Substitutions in a minibinder against a VapC family toxin

A tryptophan on one of the target's helices is the most distinctive residue of this site, which also includes an aspartate, exposed loop backbone and a helix rich in amide side chains. The target is a VapC family toxin from a type II toxin-antitoxin system, and the binder is a helical design of 63 residues. All structures and outcomes here were computed, and none came from an assay.

Target sequence: MRSIILDTCAFLWWIDDSAELGEASKALIADPNNNIYVSAATAWEISIKTNLKKLTAPSNIPLVIQNQGFIEIPILGKHGEQAGQLPMHHKDPFDRVIISQAMESGYEVMTSDTKFSLYKTITVLDSRK

Starting binder: SEEEAKLKKEARIIRNKVLQELMDKWREENPGASSGEIREVYIEVRTKLKAIFRIIIEALAEQ

Each step modified the parent sequence, meaning the best design up to that point.

Step 1 was R27Q+S35D+I43W. Binder R27 hydrogen bonded to target Q66 and N67, S35 lay against target G69 and I71, and I43 against target W14 and A30. Predicted affinity came out far behind the parent sequence. The replacements kept similar neighbors, but the bond to Q66 disappeared and binder R39 lost target I29. The bulky tryptophan may have crowded that arginine, though no substitution was isolated.

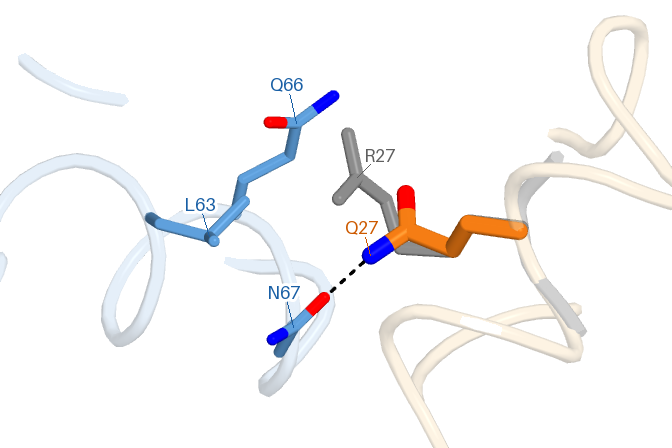
R27Q is shown with the old side chain in gray, the new one in orange, and target L63, Q66 and N67 in blue. The close-ups each come from a single predicted structure, whose polar contacts are dashed; the text counts only contacts that most of the models share.

Step 2, Y42M, replaced a tyrosine that rested on target W14 and Q68 and hydrogen bonded to the latter. In a word, the prediction was better. Methionine touched both residues without the hydrogen bond, and binder R39 gained contact with target F70. A flexible nonpolar chain probably fitted beside the tryptophan more easily than a rigid ring. Y42M joined the parent sequence.

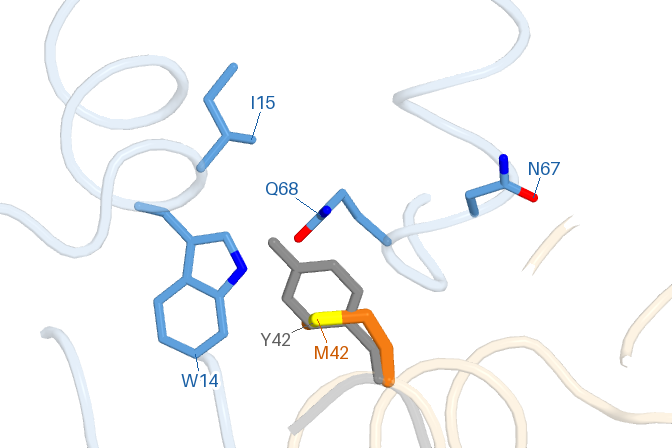
Y42M is shown with target W14, I15, N67 and Q68.

Step 3, M23N, changed a methionine lying against target N67, and modelled affinity fell. Asparagine still touched N67, but binder D24 lost its hydrogen bond to that residue. A short polar side chain may have supported this patch less well than a nonpolar one.

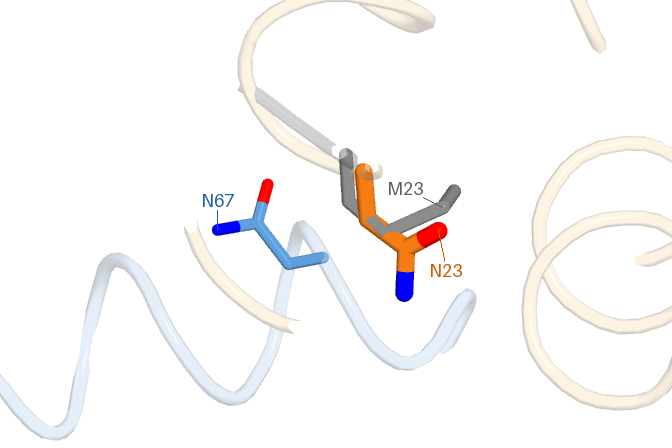
M23N appears beside target N67.

Step 4 was R15S+M23V+D24T. Binder R15 grazed target D16 and D17, while M23 touched target N67 and D24 hydrogen bonded to it. Predicted affinity came out about even, so the parent sequence stayed. S15 made no lasting contact, while V23 and T24 preserved their predecessors' roles. The backbone of binder Q20 gained a bond to N67 and R27 lost its bond to target Q66, changes that perhaps offset each other.

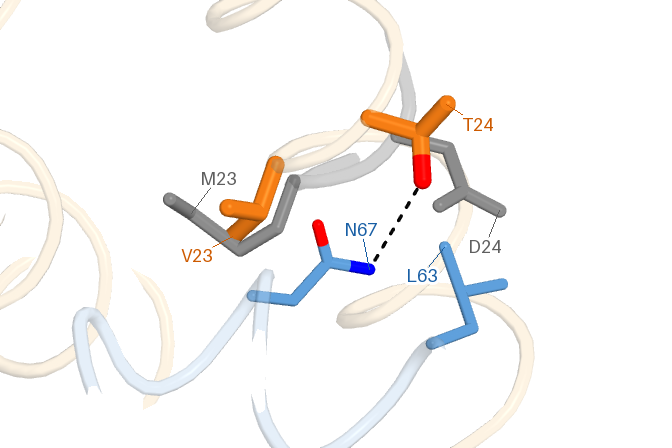
D24T and M23V are drawn with target L63 and N67.

Step 5 was I38V+R39K+M42F. Binder I38 touched target G69, M42 touched target W14 and Q68, and R39 hydrogen bonded to the backbone of target I29, D31, N34 and G69. I'd sum up the prediction as worse. V38 and F42 kept the old contacts, but K39 missed the G69 bond. Lysine cannot spread hydrogen bonds as widely as arginine, a plausible but unisolated cause.

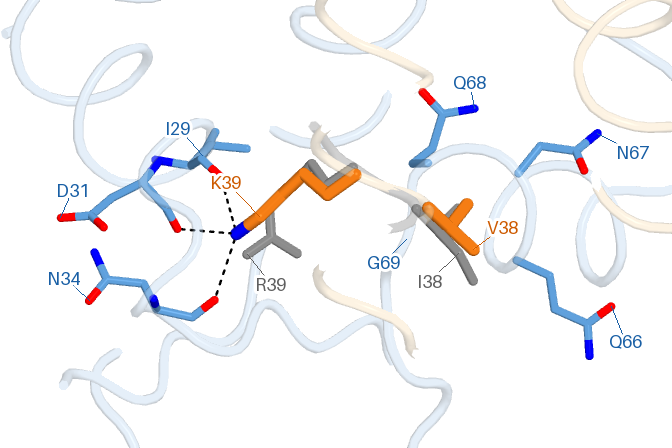
R39K and I38V are shown among target residues including I29, D31, N34 and G69.

Step 6 was R12Q+R39M+R46T. Binder R12 touched target D16, R39 held the target's backbone, and R46 bonded to the backbone of target W14 and formed a salt bridge with target D17. Expected affinity fell sharply. The variant could not be placed reliably on the target, so its contacts are unknown. Removing these arginines together probably stripped away important polar anchors.

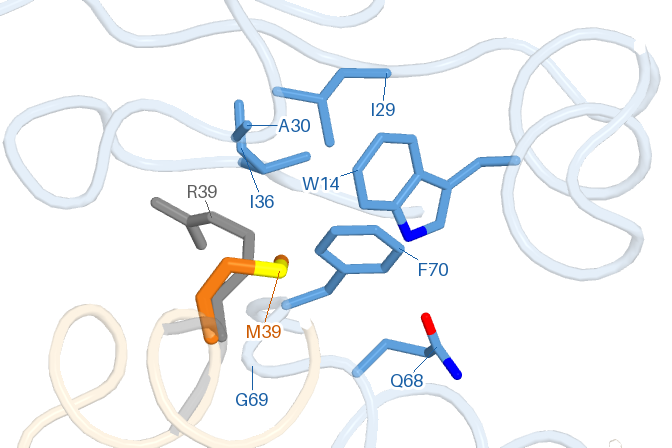
R39M is laid onto the parent's pose near target W14, I29, I36 and F70.

Step 7, Q20W, replaced a glutamine that touched target V64 and hydrogen bonded to target N67. The variant came out behind in predicted affinity. Tryptophan lay against target V64 and Q68 but made no bond to N67, suggesting that extra bulk did not repay the lost polar contact.

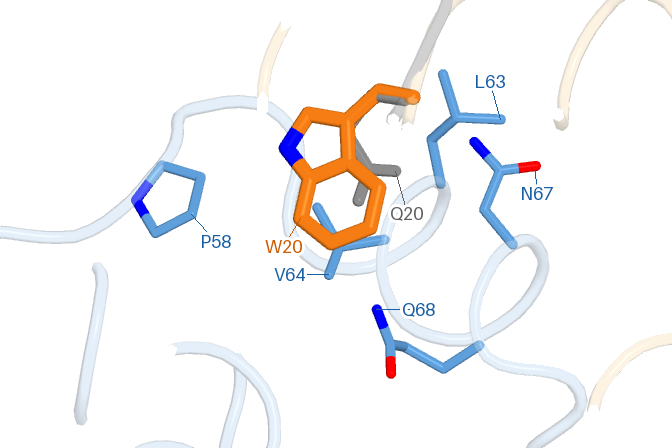
Q20W is shown with target P58, L63, V64, N67 and Q68.

Step 8, E40R, reversed the charge of a residue resting on target P32. The word for this prediction was neutral, and the parent sequence was retained. Arginine found no stable partner, so the proline contact probably contributed little.

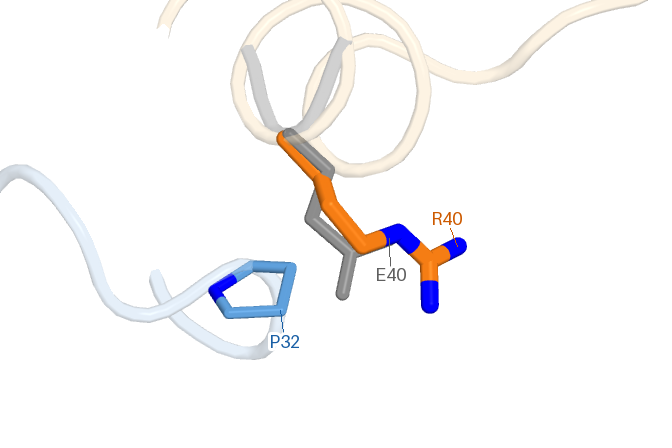
E40R appears with target P32.

Step 9 was R12N+R15K+M42R. Binder R12 touched target D16, R15 brushed target D16 and D17, and M42 sat on target W14 and Q68. Computed affinity dropped steeply. N12 bonded to the D16 backbone and K15 remained marginal, while R42 bonded to Q68 but left W14. Putting a charge where methionine had covered the tryptophan was a likely cost, although the other substitutions may have contributed.

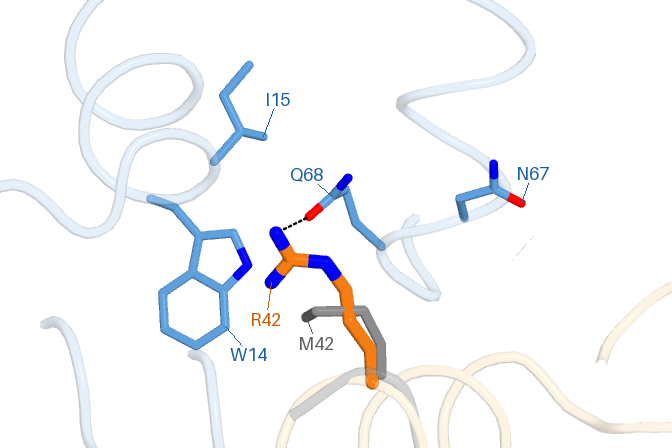
M42R is drawn with target W14, I15, N67 and Q68.

Step 10 was N16F+D24T+I43V. Binder N16 only skimmed target I15 and D16, D24 bonded to target N67, and I43 touched target W14 and A30. Predicted affinity came out ahead of the parent sequence. F16 settled against target I15, P58 and V64, T24 kept the N67 bond, and V43 stayed on W14. Binder Q20 added a backbone bond to N67. Covering a nonpolar patch with phenylalanine is an attractive explanation, but the gain belongs to the group, and all three were carried forward.

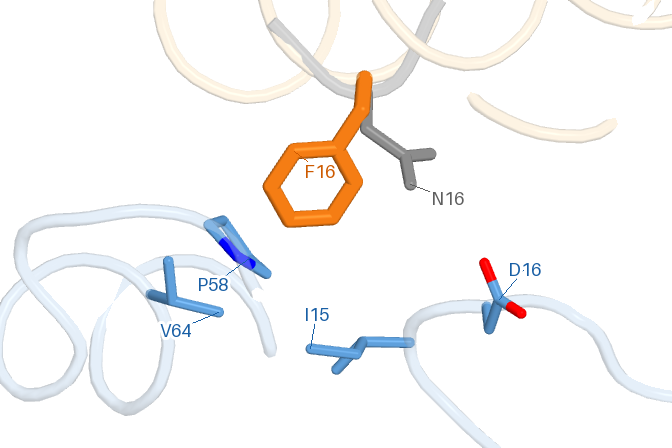
N16F is shown with target I15, D16, P58 and V64.

Step 11 was F16Y+R39P+E40R. Binder F16 covered that nonpolar patch, R39 bonded to the target's backbone, and E40 touched target P32. Put briefly, the prediction was far worse. No dependable binding arrangement emerged. Proline is the main suspect, since it lacks arginine's hydrogen bond donors and tends to disrupt helices.

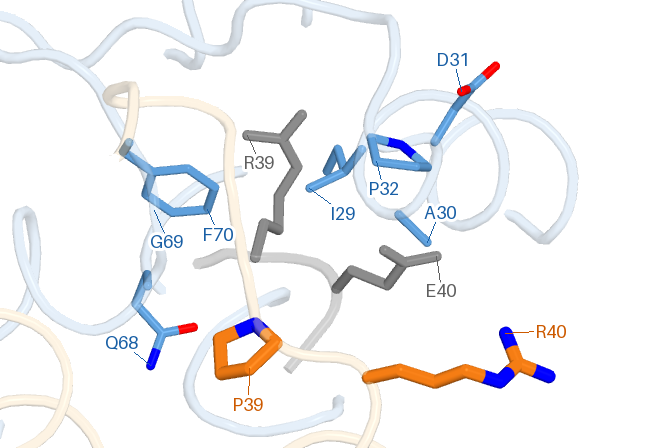
R39P and E40R are overlaid on the parent's pose near target I29, D31, P32 and G69.

Step 12 was A5E+M23P+M42K. Binder A5 had no regular partner, M23 touched target N67, and M42 touched target W14 and Q68. Modelled affinity fell a long way, and the binder's placement was too uncertain to read contacts. A proline in the first helix and a charge beside W14 could both have hurt.

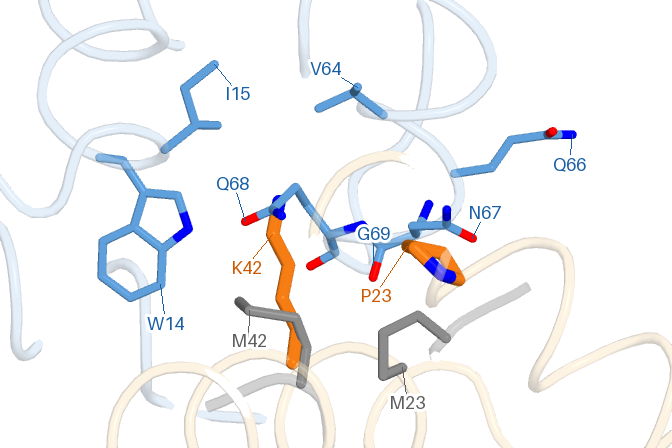
M42K and M23P are laid onto the parent's pose near target W14, N67 and Q68.

Step 13 made M23P alone, again replacing the methionine against target N67. Predicted affinity finished far behind the parent sequence. Proline still touched N67, but binder F16 left target I15 and V64 for target A57, and binder Q20 lost its side-chain bond to N67. Such distant changes suggest that the first helix bent or shifted.

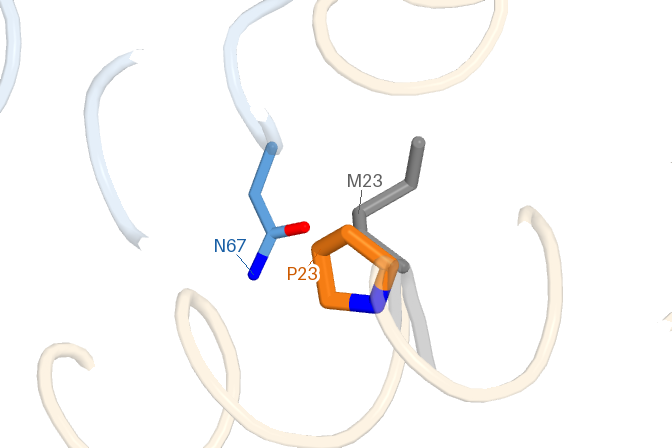
M23P is shown beside target N67.

Step 14 was M23N+R27S+R46N. Binder M23 and R27 both met target N67, with R27 also on target Q66, while R46 engaged target W14 and D17. My summary of the prediction would be much worse. N23 bonded to the N67 backbone, but S27 lost steady contact and binder Q20 lost its bonds to N67. N46 offered D17 a hydrogen bond in place of a salt bridge. The shorter side chains probably loosened both helices' hold.

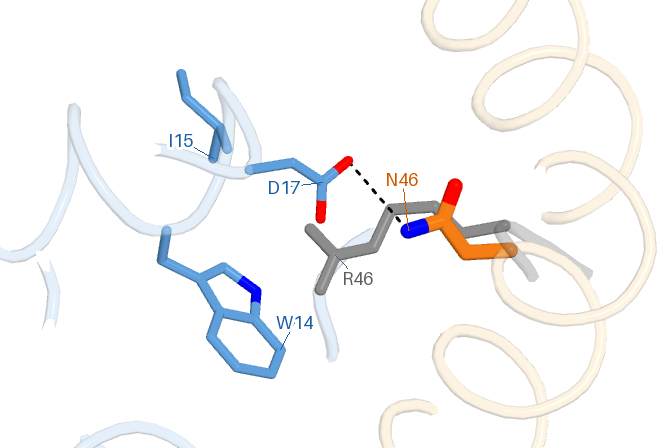
R46N is drawn with target W14, I15 and D17.

Step 15 was Q20A+R46L+K50M. Binder Q20 bonded to target N67, and R46 and K50 formed salt bridges with target D17. With these substitutions, expected affinity declined. A20 and M50 scarcely reached their old partners, and L46 had none. Nonpolar side chains cannot satisfy an amide or a carboxylate, which probably explains the loss.

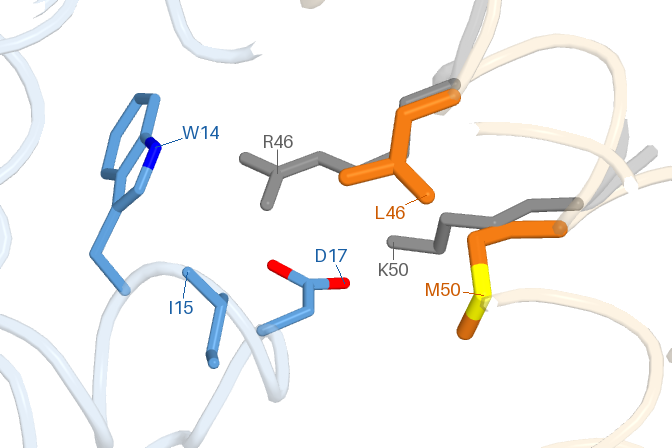
R46L and K50M appear with target W14, I15 and D17.

Step 16 was T24N+R39V+V43M. Binder T24 bonded to target N67, R39 to the target's backbone, and V43 touched target W14. The variant trailed the parent sequence in predicted affinity. N24 kept its bond and M43 reached target A30 as well as W14, but V39 merely leaned on target A30, P32 and G69. Binder M42 also lost W14, so both missing backbone bonds and disturbed packing may have mattered.

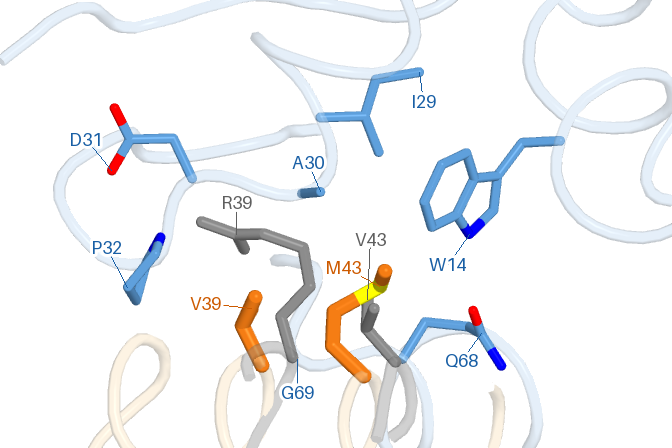
R39V and V43M are shown near target W14, A30, P32 and G69.

Step 17 made R39M alone, replacing the arginine bonded to the backbone of target I29, D31, N34 and G69. In a word, the computed result was worse. Methionine nestled against target W14, I29, A30 and F70 without those bonds, and binder R46 lost its salt bridge to target D17. Filling this space was apparently no substitute for donating hydrogen bonds.

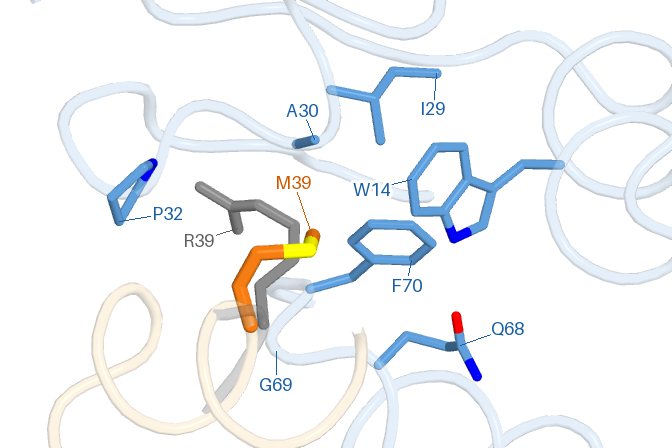
R39M is drawn near target W14, I29, A30 and F70.

Step 18, K50N, changed a lysine paired with target D17, and predicted affinity held steady. Asparagine hydrogen bonded to D17 instead, perhaps sufficing because binder R46 still supplied a positive charge. The parent sequence kept K50.

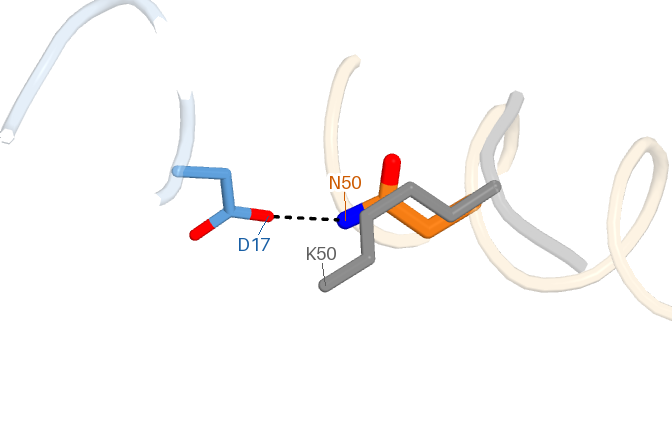
K50N is shown with target D17.

Step 19, Q20E, altered the glutamine bonded to target N67. Modelled affinity came out about level, and the substitution was not kept. Glutamate preserved the side-chain and backbone bonds and touched target V64, while binder F16 lost target I15. Its similar shape and ability to accept a hydrogen bond probably let it stand in for glutamine.

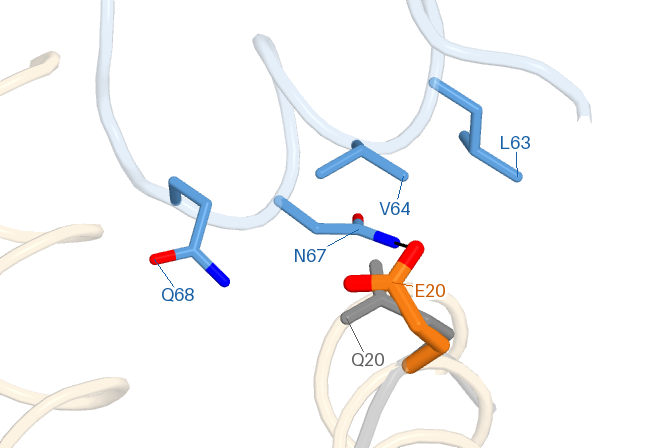
Q20E appears with target L63, V64, N67 and Q68.

The best design overall came from step 10 and carried N16F+D24T+Y42M+I43V. It was predicted to bind far better than the start, with a confidently modelled interface.

Final binder: SEEEAKLKKEARIIRFKVLQELMTKWREENPGASSGEIREVMVEVRTKLKAIFRIIIEALAEQ

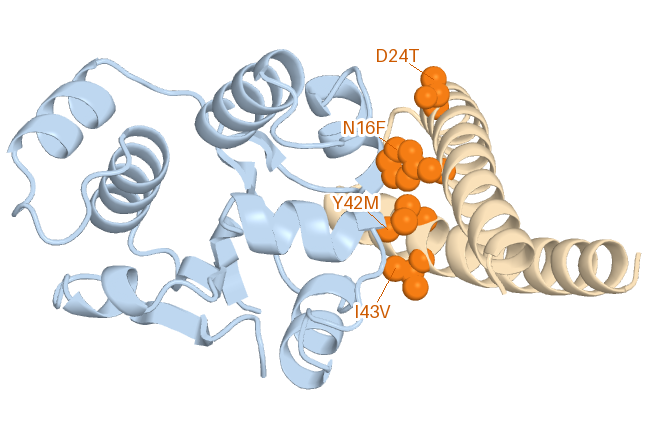
The whole final complex is shown with the target in pale blue, the binder in pale orange, and side chains that differ from the start as orange spheres.

On the binder's second helix, the predictions favored arginine at 39 to bond with the target's backbone, and flexible, nonpolar methionine at 42 against target W14, with valine beside it at 43. They also favored R46 facing target W14 and D17, although it was only ever replaced alongside other residues. Position 50 accepted a neutral hydrogen bond donor, and position 40 tolerated a charge reversal.

On the first helix, the favored design put phenylalanine at 16 over target I15, P58 and V64, though its separate contribution is unknown. It surrounded target N67 with a hydrogen bond acceptor at 20, a nonpolar side chain at 23, a small polar one at 24 and arginine at 27. The predictions argued against proline within these helices, tryptophan at 20, asparagine at 23 and giving up R39, and, from combined substitutions only, against a positive charge at 42 or nonpolar residues facing target D17.